# Editing a nanobody against a bacterial folate-pathway enzyme

How do you fit side chains to a surface where acids, bases, hydrophobic patches and exposed backbone lie side by side? Burying a polar group costs it its water, so a binder has to offer something in return. That was the problem for a 116-residue nanobody aimed at bacterial 2-amino-4-hydroxy-6-hydroxymethyldihydropteridine diphosphokinase. Nothing here was tested experimentally; structures and outcomes alike were computed predictions.

Target sequence: MIILKNNVYLSLGSNIGNSINILNSAIHNLNVNKNCKVNKISSFYDSEPIGFINQKNFVNCAIKIATNLSPIKLLDLLKIIELNHGRKKNKKKNMPRILDIDIIFFNNLIMNSKNLIIPHPEYFKRRFVLEPLLEISSQKKCPNHGIPLINKLNKCKNQKITIINS

Starting nanobody: QVQLVESGGGLVQPGGRLRLSCAASGFTSDILRMQWYRQSPGTERELVAAIALATESTDYGDSVKGRFTISRDNAKTTVYLEMNSLKPEDTATYYCSARGPLDNYWGRGTQVTVSS

Folding the sequences together gives this model.
């Protein structure tokens, strides 16, 4: 019997192609992997891109998974899933993405390595991360500082986001 | 298991007001978001209002923004839709919906008719 000890929150986004189907496909790939189980899926949200760029709006969600993978092994799995949905290594930052998956929380771990920072370094500034995350999260506070996540969400309410009618 | 019971529908004149209620029963800690949808015969179901229970963030359909308000009570998982300045085009069956961690739940609906 495999025991999936780690609770992990992921943020998913897409703004090229049929974004809802792409997000659902990524979620399915995680759930059928023997080392992962999807326990919660947020609503999907339509959000404006950050900055002043000519991009389509993103479709975003958050999920909670259980996994026995280490943070680095999970990152490797997530990169494979992104590649299978057409991500190329040579894309510029802030360009449209078929699929983007970020690790937001991994248990209460605080980690800062060259390839992975947990909690994700920008999550608290982005309503498209915080709104779906807080919809599903039992984690109500920042692991490092104890600041309530709702306080961070309230500071980014000017960022437009709408629930996608499902 | 969650059950959703809508109430408060009825017949009202244009310009009038109604308050819809949705009482959730079962274990409410598993409800992430509550929503009101409406549907007229021959149309697709449309979102009217939504509230995330953890954040109390709200969202509204464009046709009702400024006239309708979604809220919840502090003690129970009961959600309200305050409808003001009602118009004939607001006539529809109104459905309460709740999103759980992996599933969505729907009530049976309550009829709102706006007619002189």
């Amino acid at each position: 019997m495999i025991i999936l000890k780690n609770n992990v929150y992921l943020s998913l986004g897409s703004n090229i192609g049929n974004s809802i189907n792409i997000l659902n496909s990524a979620i399915h790939n995680l759930n059928v992997n023997k080392n992962c189980k999807v326990n919660k899926i947020s609503s999907f949200y339509d959000s404006e891109p950050i900055g002043f760029i000519n991009q389509k709006n993103f479709v975003n969600c958050a999920i909670k998974i259980a996994t026995n993978l280490s943070p680095i092994k999970l990152l490797d799995l997530l990169k494979i899933i992104e590649l299978n949905h057409g991500r190329k290594k040579n894309k510029k930052k802030n360009m449209p993405r078929i699929l983007d998956i970020d690790i937001i929380f991994f248990n209460n771990l605080i980690m800062n390595s060259k390839n992975l920072i947990i909690p994700h370094p920008e999550y608290f500034k982005r309503r498209f991360v915080l709104e779906p995350l807080l919809e599903i999260s039992s984690q109500k506070k920042c692991p490092n500082h104890g600041i309530p996540l709702i306080n961070k969400l309230n500071k980014c309410k000017n960022q437009k986001i709408t629930i996608i009618n499902s | 298991q969650v059950q959703l019971v809508e109430s408060g529908g009825g017949l009202v004149q244009p310009g009038g007001r109604l308050r819809l209620s949705c009482a959730a029963s079962g274990f409410t800690s598993d409800i992430l978001r509550m929503q009101w949808y409406r549907q007229s015969p021959g149309t697709e179901r449309e979102l009217v209002a939504a509230i995330a229970l953890a954040t109390e963030s709200t969202d509204y359909g464009d046709s009702v923004k400024g006239r309708f308000t979604i809220s919840r009570d502090n003690a129970k998982t009961t959600v309200y839709l305050e409808m003001n300045s009602l118009k004939p085009e607001d006539t529809a069956t109104y459905y309460c919906s709740a999103r759980g961690p992996l599933d969505n739940y729907w009530g049976r609906g309550t009829q709102v008719t706006v007619s002189s």

Each trial was compared with the template, meaning the best design so far. All edits were in the binder, and numbering is sequential along each chain, with no antibody scheme applied.

## Trial 1: p.Arg33Tyr and p.Asp59Thr

Together, p.Arg33Tyr and p.Asp59Thr weakened predicted affinity. In CDR1, Arg33 had formed a salt bridge with target Glu135, hydrogen-bonded to Ser43 and Tyr45, and rested against Ile163. In CDR2, Asp59 had lain against target Thr162 and Ile163, bonding to the latter's backbone. The variant could not be placed reliably, so its contacts were unknown.

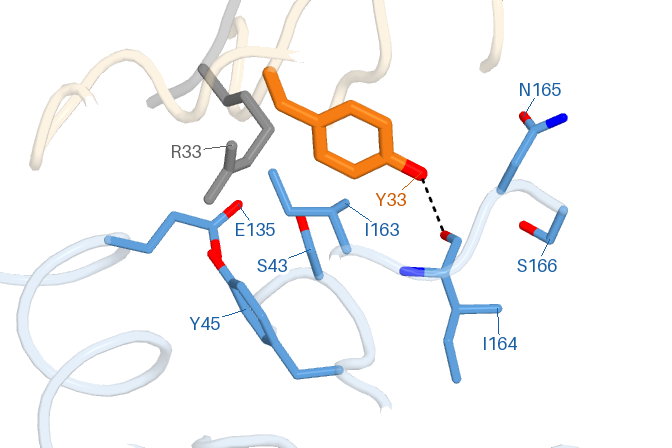
The p.Arg33Tyr edit near target Ser43, Tyr45 and Glu135, with the old side chain gray, the new one orange and target residues blue. The close-ups each come from a single predicted structure, whose polar contacts are dashed; the text follows the consensus of the predictions, so the two can differ.

## Trial 2: p.Asp59Asn and p.Pro101Ile

Combining p.Asp59Asn with p.Pro101Ile seemed to diminish modelled affinity. Pro101, in CDR3, had touched target Lys40 and shared a backbone hydrogen bond with Ile41. The edits removed a charge and a rigid ring, but no dependable complex emerged to show which mattered.

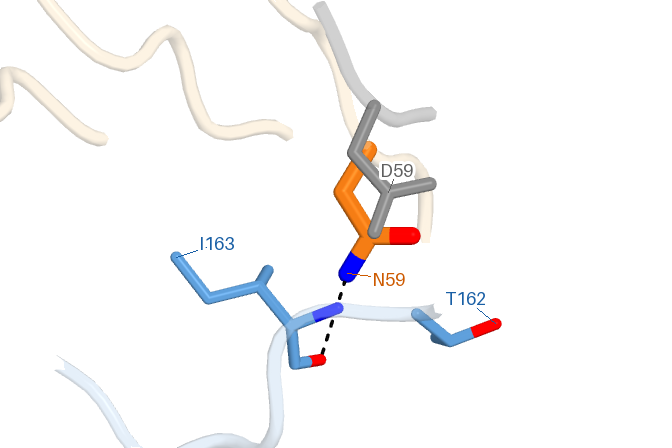
The p.Asp59Asn edit beside target Thr162 and Ile163.

## Trial 3: p.Asp59Leu and p.Arg99Met

The pair p.Asp59Leu and p.Arg99Met appeared to hurt predicted binding. Arg99 in CDR3 had hydrogen-bonded to the backbone of target Ile41 and Ser42, which a methionine side chain cannot do. That was a plausible cost, though the binding mode was uncertain and neither edit was isolated.

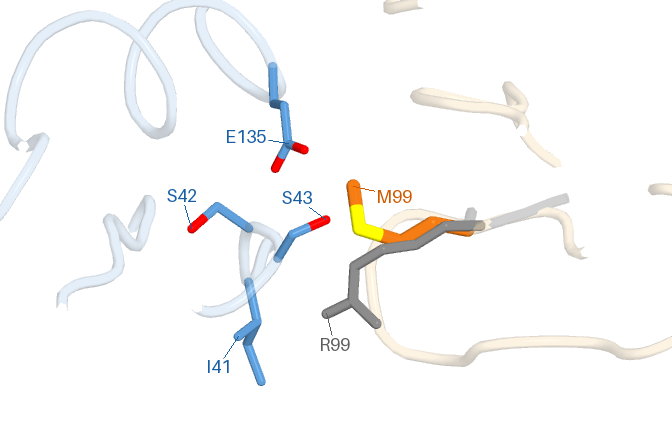
The p.Arg99Met edit near target Ile41, Ser42 and Ser43.

## Trial 4: p.Pro101Asp

On its own, p.Pro101Asp came out as a possible no-op for computed affinity, and the template stayed unchanged. Aspartate kept proline's contact with target Lys40 and its backbone bond to Ile41. Binder Arg99 gained packing against target Ser42, but the new acid formed no salt bridge.

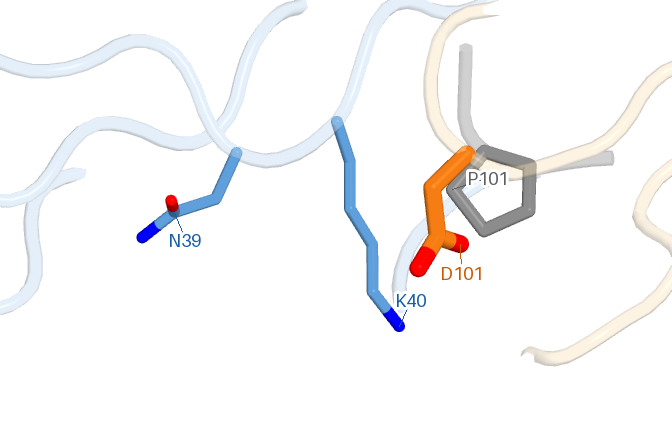
The p.Pro101Asp edit beside target Asn39 and Lys40.

## Trial 5: p.Arg33Val

The single edit p.Arg33Val lowered predicted affinity. No trustworthy placement was found, but a short, neutral valine could hardly replace arginine's polar bonds to target Ser43, Tyr45 and Glu135. This suggested that the position needed reach and polar chemistry.

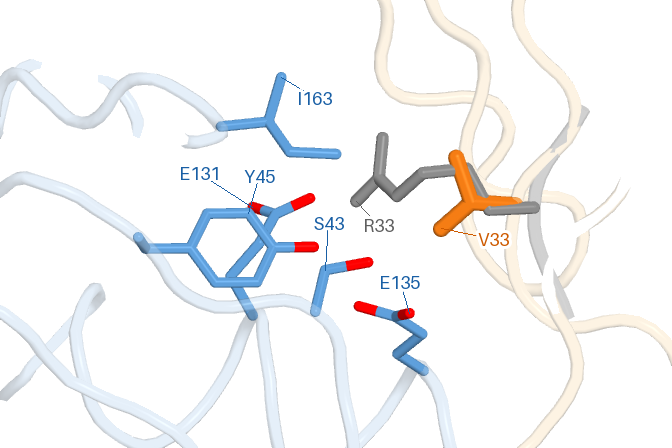
The p.Arg33Val variant laid onto the template's pose, near target Ser43, Tyr45 and Glu135.

## Trial 6: p.Asp59Val

The edit p.Asp59Val seemed to enhance modelled affinity greatly, and this design became the template. Valine traded aspartate's contacts with target Thr162 and Ile163 for packing against Ile161. The backbone of binder Thr58 gained a hydrogen bond to target Arg127, and binder Arg33 and Arg99 added packing, although framework Tyr37 lost its bond to target Asn165.

A compact hydrophobe probably suited this isoleucine-rich stretch better than a charge that had to shed water. Leucine had been tried only alongside another edit, so its own effect remained unknown.

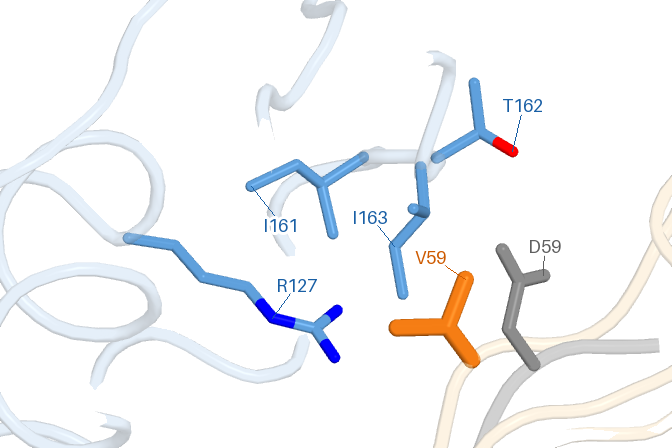
The p.Asp59Val edit among target Arg127, Ile161, Thr162 and Ile163.

## Trial 7: p.Ala54Gly and p.Pro101Asp

Together, p.Ala54Gly and p.Pro101Asp appeared to help predicted binding, and both were carried forward. In CDR2, Ala54 had grazed target Leu134 and Lys140, whereas glycine brushed Ser138 and Gln139. Asp101 preserved proline's contacts, while binder Arg99 lost interactions with target Ser42, Ser43 and Glu135. These contacts did not explain the gain, and neither edit was tried alone on this template.

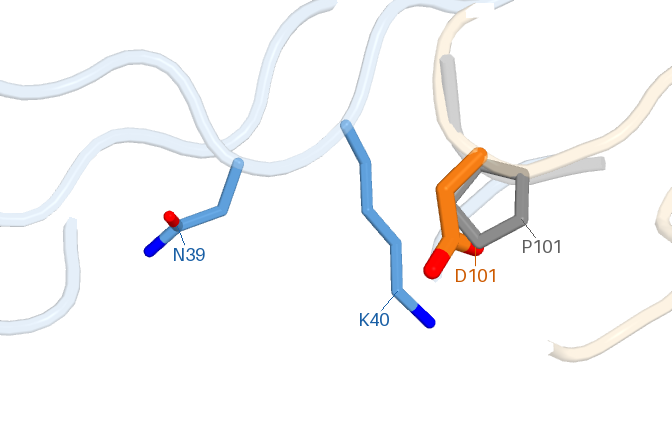
The p.Pro101Asp edit with target Asn39 and Lys40.

## Trial 8: p.Leu32His and p.Thr55Val

The prediction for p.Leu32His with p.Thr55Val flagged a possible affinity loss. Leu32 in CDR1 had only skimmed target Glu135 and Ile136; histidine pressed against both and hydrogen-bonded to Glu135. In CDR2, Val55 kept threonine's contact with target Ile150 but exchanged Ser138 for Leu134. Binder Thr58 lost its bond to target Arg127, which may have offset the additions.

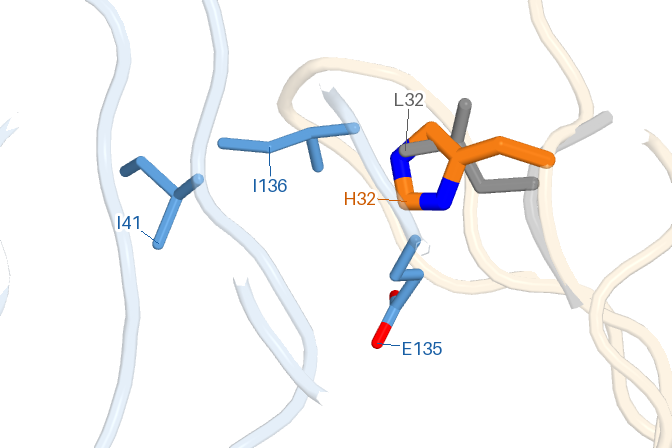
The p.Leu32His edit near target Ile41, Glu135 and Ile136.

## Trial 9: p.Asp30Phe and p.Leu32Tyr

Introducing p.Asp30Phe and p.Leu32Tyr sharply weakened predicted affinity. Phenylalanine removed the acid that had paired binder Asp30 with target Lys40, and tyrosine added bulk where leucine had made only glancing contact. Lost charge pairing or crowding in CDR1 could have been responsible, but there was no reliable structure to check.

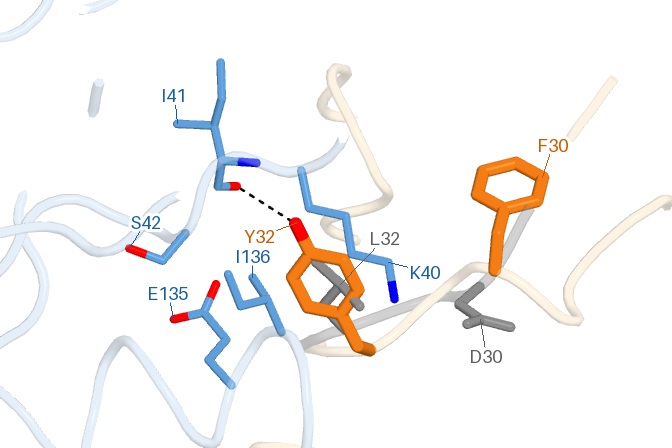
The p.Leu32Tyr and p.Asp30Phe edits near target Lys40, Glu135 and Ile136.

## Trial 10: p.Arg33Lys and p.Leu102Ile

The pair p.Arg33Lys and p.Leu102Ile seemed to reduce computed affinity. In this template, Arg33 had formed salt bridges with target Glu131 and Glu135; lysine kept only the latter. In CDR3, Leu102 had spanned target Asn39, Lys40 and Ile41, whereas isoleucine reached just Ile41. The bond from binder Thr58 to target Arg127 also disappeared.

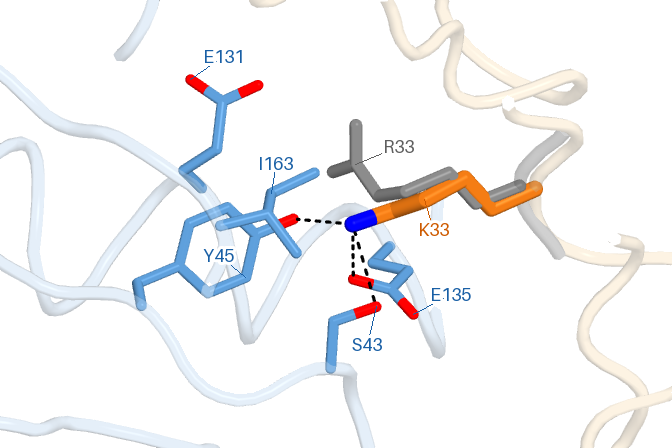
The p.Arg33Lys edit near target Tyr45, Glu131 and Glu135.

## Trial 11: p.Ser57Arg

By itself, p.Ser57Arg appeared to hurt predicted binding badly. Ser57 in CDR2 had hydrogen-bonded to target Glu131 and Lys157. Arginine formed a salt bridge with Glu131 and lay against Ile150 and Leu153, but brought its positive charge close to target Arg127, which lost its bond to binder Thr58. Repulsion probably outweighed the new attraction.

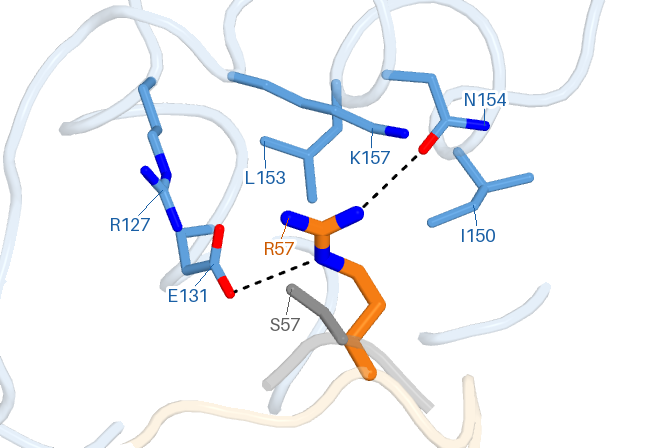
The p.Ser57Arg edit among target Arg127, Glu131 and Lys157.

## Trial 12: p.Arg33Lys

Alone, p.Arg33Lys registered as a possible loss of modelled affinity. Lysine hydrogen-bonded to target Ser43 and Tyr45 and paired with Glu135, but again missed Glu131. Positive charge was apparently insufficient, perhaps because arginine's broad guanidinium group can bond in more directions across a polar cluster.

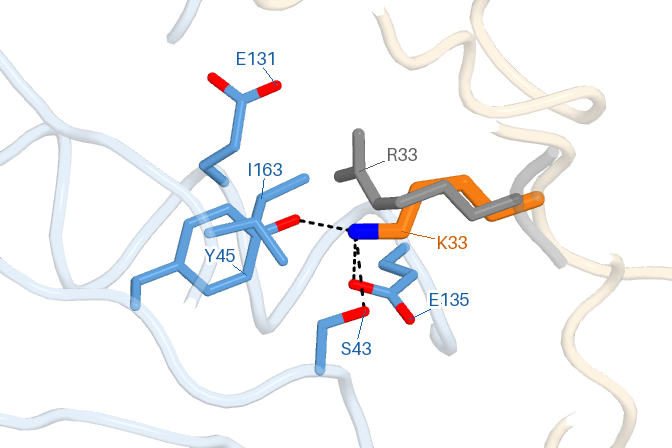
The p.Arg33Lys edit with target Ser43, Tyr45, Glu131 and Glu135.

## Trial 13: p.Glu56Gly and p.Arg99Lys

Combining p.Glu56Gly and p.Arg99Lys improved predicted affinity, and both entered the template. Position 56 in CDR2 made no lasting target contact before or after. Lys99 retained the hydrogen bond to the target's Ile41 backbone and shifted its packing from Ile41 to Ser42 and Ser43. Binder Thr55 and Val59 picked up target Leu134 and Thr162, respectively, while binder Ser57 released target Lys157. Either lysine's fit or glycine's backbone freedom might have contributed.

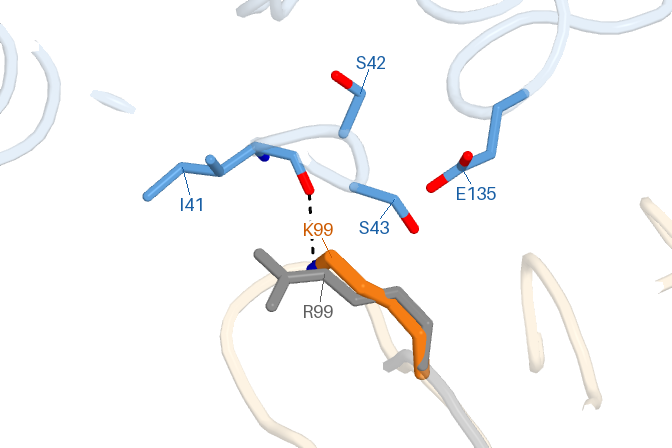
The p.Arg99Lys edit beside target Ile41, Ser42 and Ser43.

## Trial 14: p.Leu32Ile and p.Thr55Leu

Together, p.Leu32Ile and p.Thr55Leu seemed to diminish computed affinity severely. Binder residue 32 moved from target Ile136 to Glu135, a poorer partner for a hydrocarbon. Leu55 held on to target Leu134 and Ile150 but lost Ser138. Binder Ser57 also lost target Glu131, and binder Val59 lost target Thr162, suggesting that CDR2 had been displaced.

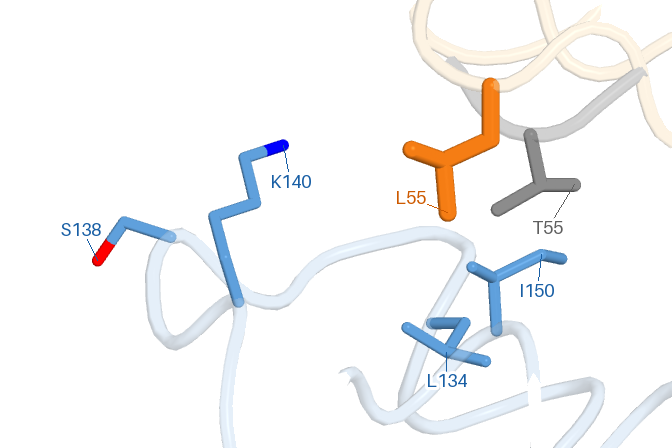
The p.Thr55Leu edit near target Leu134, Ser138 and Ile150.

## Trial 15: p.Ser57Arg

On the updated template, p.Ser57Arg appeared to hurt predicted binding. Arginine replaced serine's hydrogen bond to target Glu131 with a salt bridge, bonded to Asn154 and touched Ile150 and Leu153. However, it sat near the positive charges of target Arg127 and Lys157, and binder Thr55 and Val59 lost some packing. Repulsion was again a likely cause.

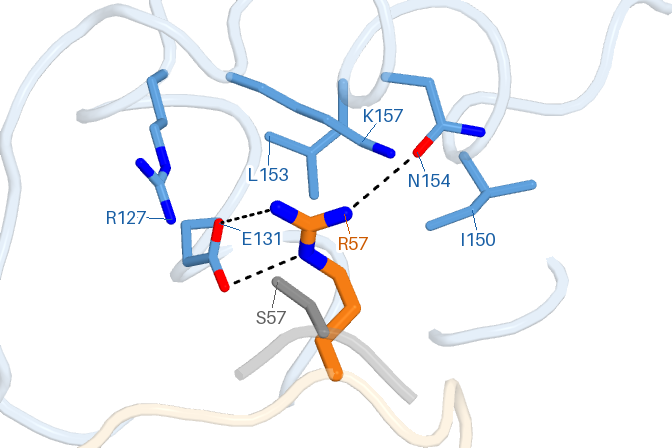
The p.Ser57Arg edit among target Arg127, Glu131, Asn154 and Lys157.

## Trial 16: p.Arg33Leu and p.Ser57Ala

The prediction for p.Arg33Leu with p.Ser57Ala flagged a possible large affinity loss. The edits stripped away the groups linking binder Arg33 to target Ser43 and Glu135, and binder Ser57 to target Glu131. No credible complex was obtained, so losing those bonds was only an inferred explanation.

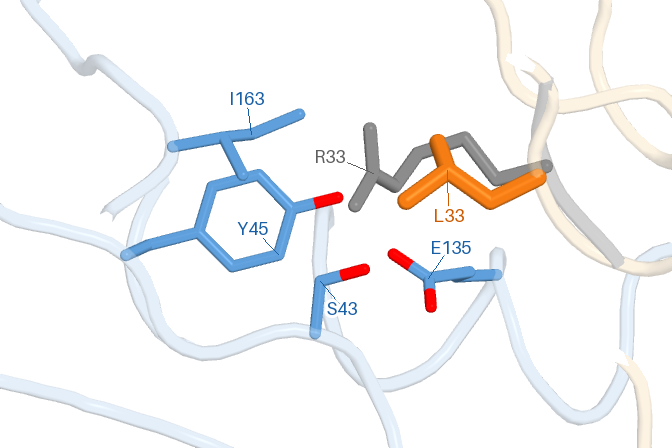
The p.Arg33Leu edit, with the variant laid onto the template's pose, near target Ser43, Tyr45 and Glu135.

## The resulting design

The best design came from trial 13 and carried p.Ala54Gly, p.Glu56Gly, p.Asp59Val, p.Arg99Lys and p.Pro101Asp. It was predicted to bind far better than the start, with moderate confidence in the modelled interface.

Final sequence: QVQLVESGGGLVQPGGRLRLSCAASGFTSDILRMQWYRQSPGTERELVAAIALGTGSTVYGDSVKGRFTISRDNAKTTVYLEMNSLKPEDTATYYCSAKGDLDNYWGRGTQVTVSS

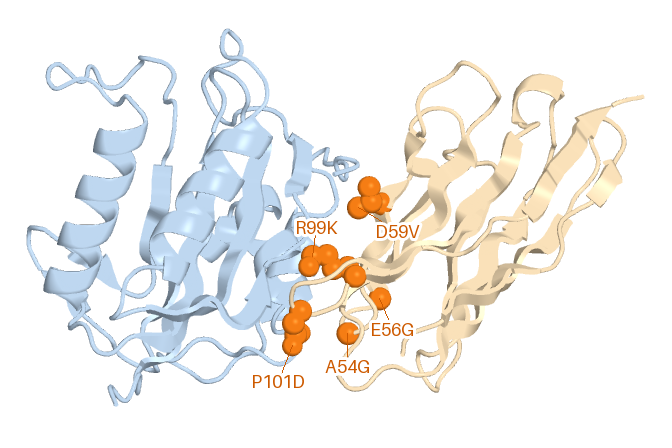
The whole final complex, with the target pale blue, the binder pale orange and side chains differing from the start as orange spheres.

## What this target wanted from a binder

The predictions favored arginine at binder position 33, facing target Glu135; every variant replacing it fared worse, even with lysine. They favored a small hydrogen-bonding serine at 57, facing target Glu131, and a compact valine at 59 against target Ile161 to Ile163, the clearest single-edit gain.

In CDR3, they favored a hydrogen-bond donor at 99, lysine or arginine, for the target's Ile41 backbone. Position 101 bonded through its own backbone and accepted proline or aspartate. Binder Leu32, Thr55 and Leu102 supplied packing, although the case for keeping them, like that for Asp30 and the two new glycines, rested on paired edits.

The predictions argued against arginine at 57 beside the target's basic residues, paired aromatics at 30 and 32, and assuming that a similar side chain or an extra contact would improve the fit.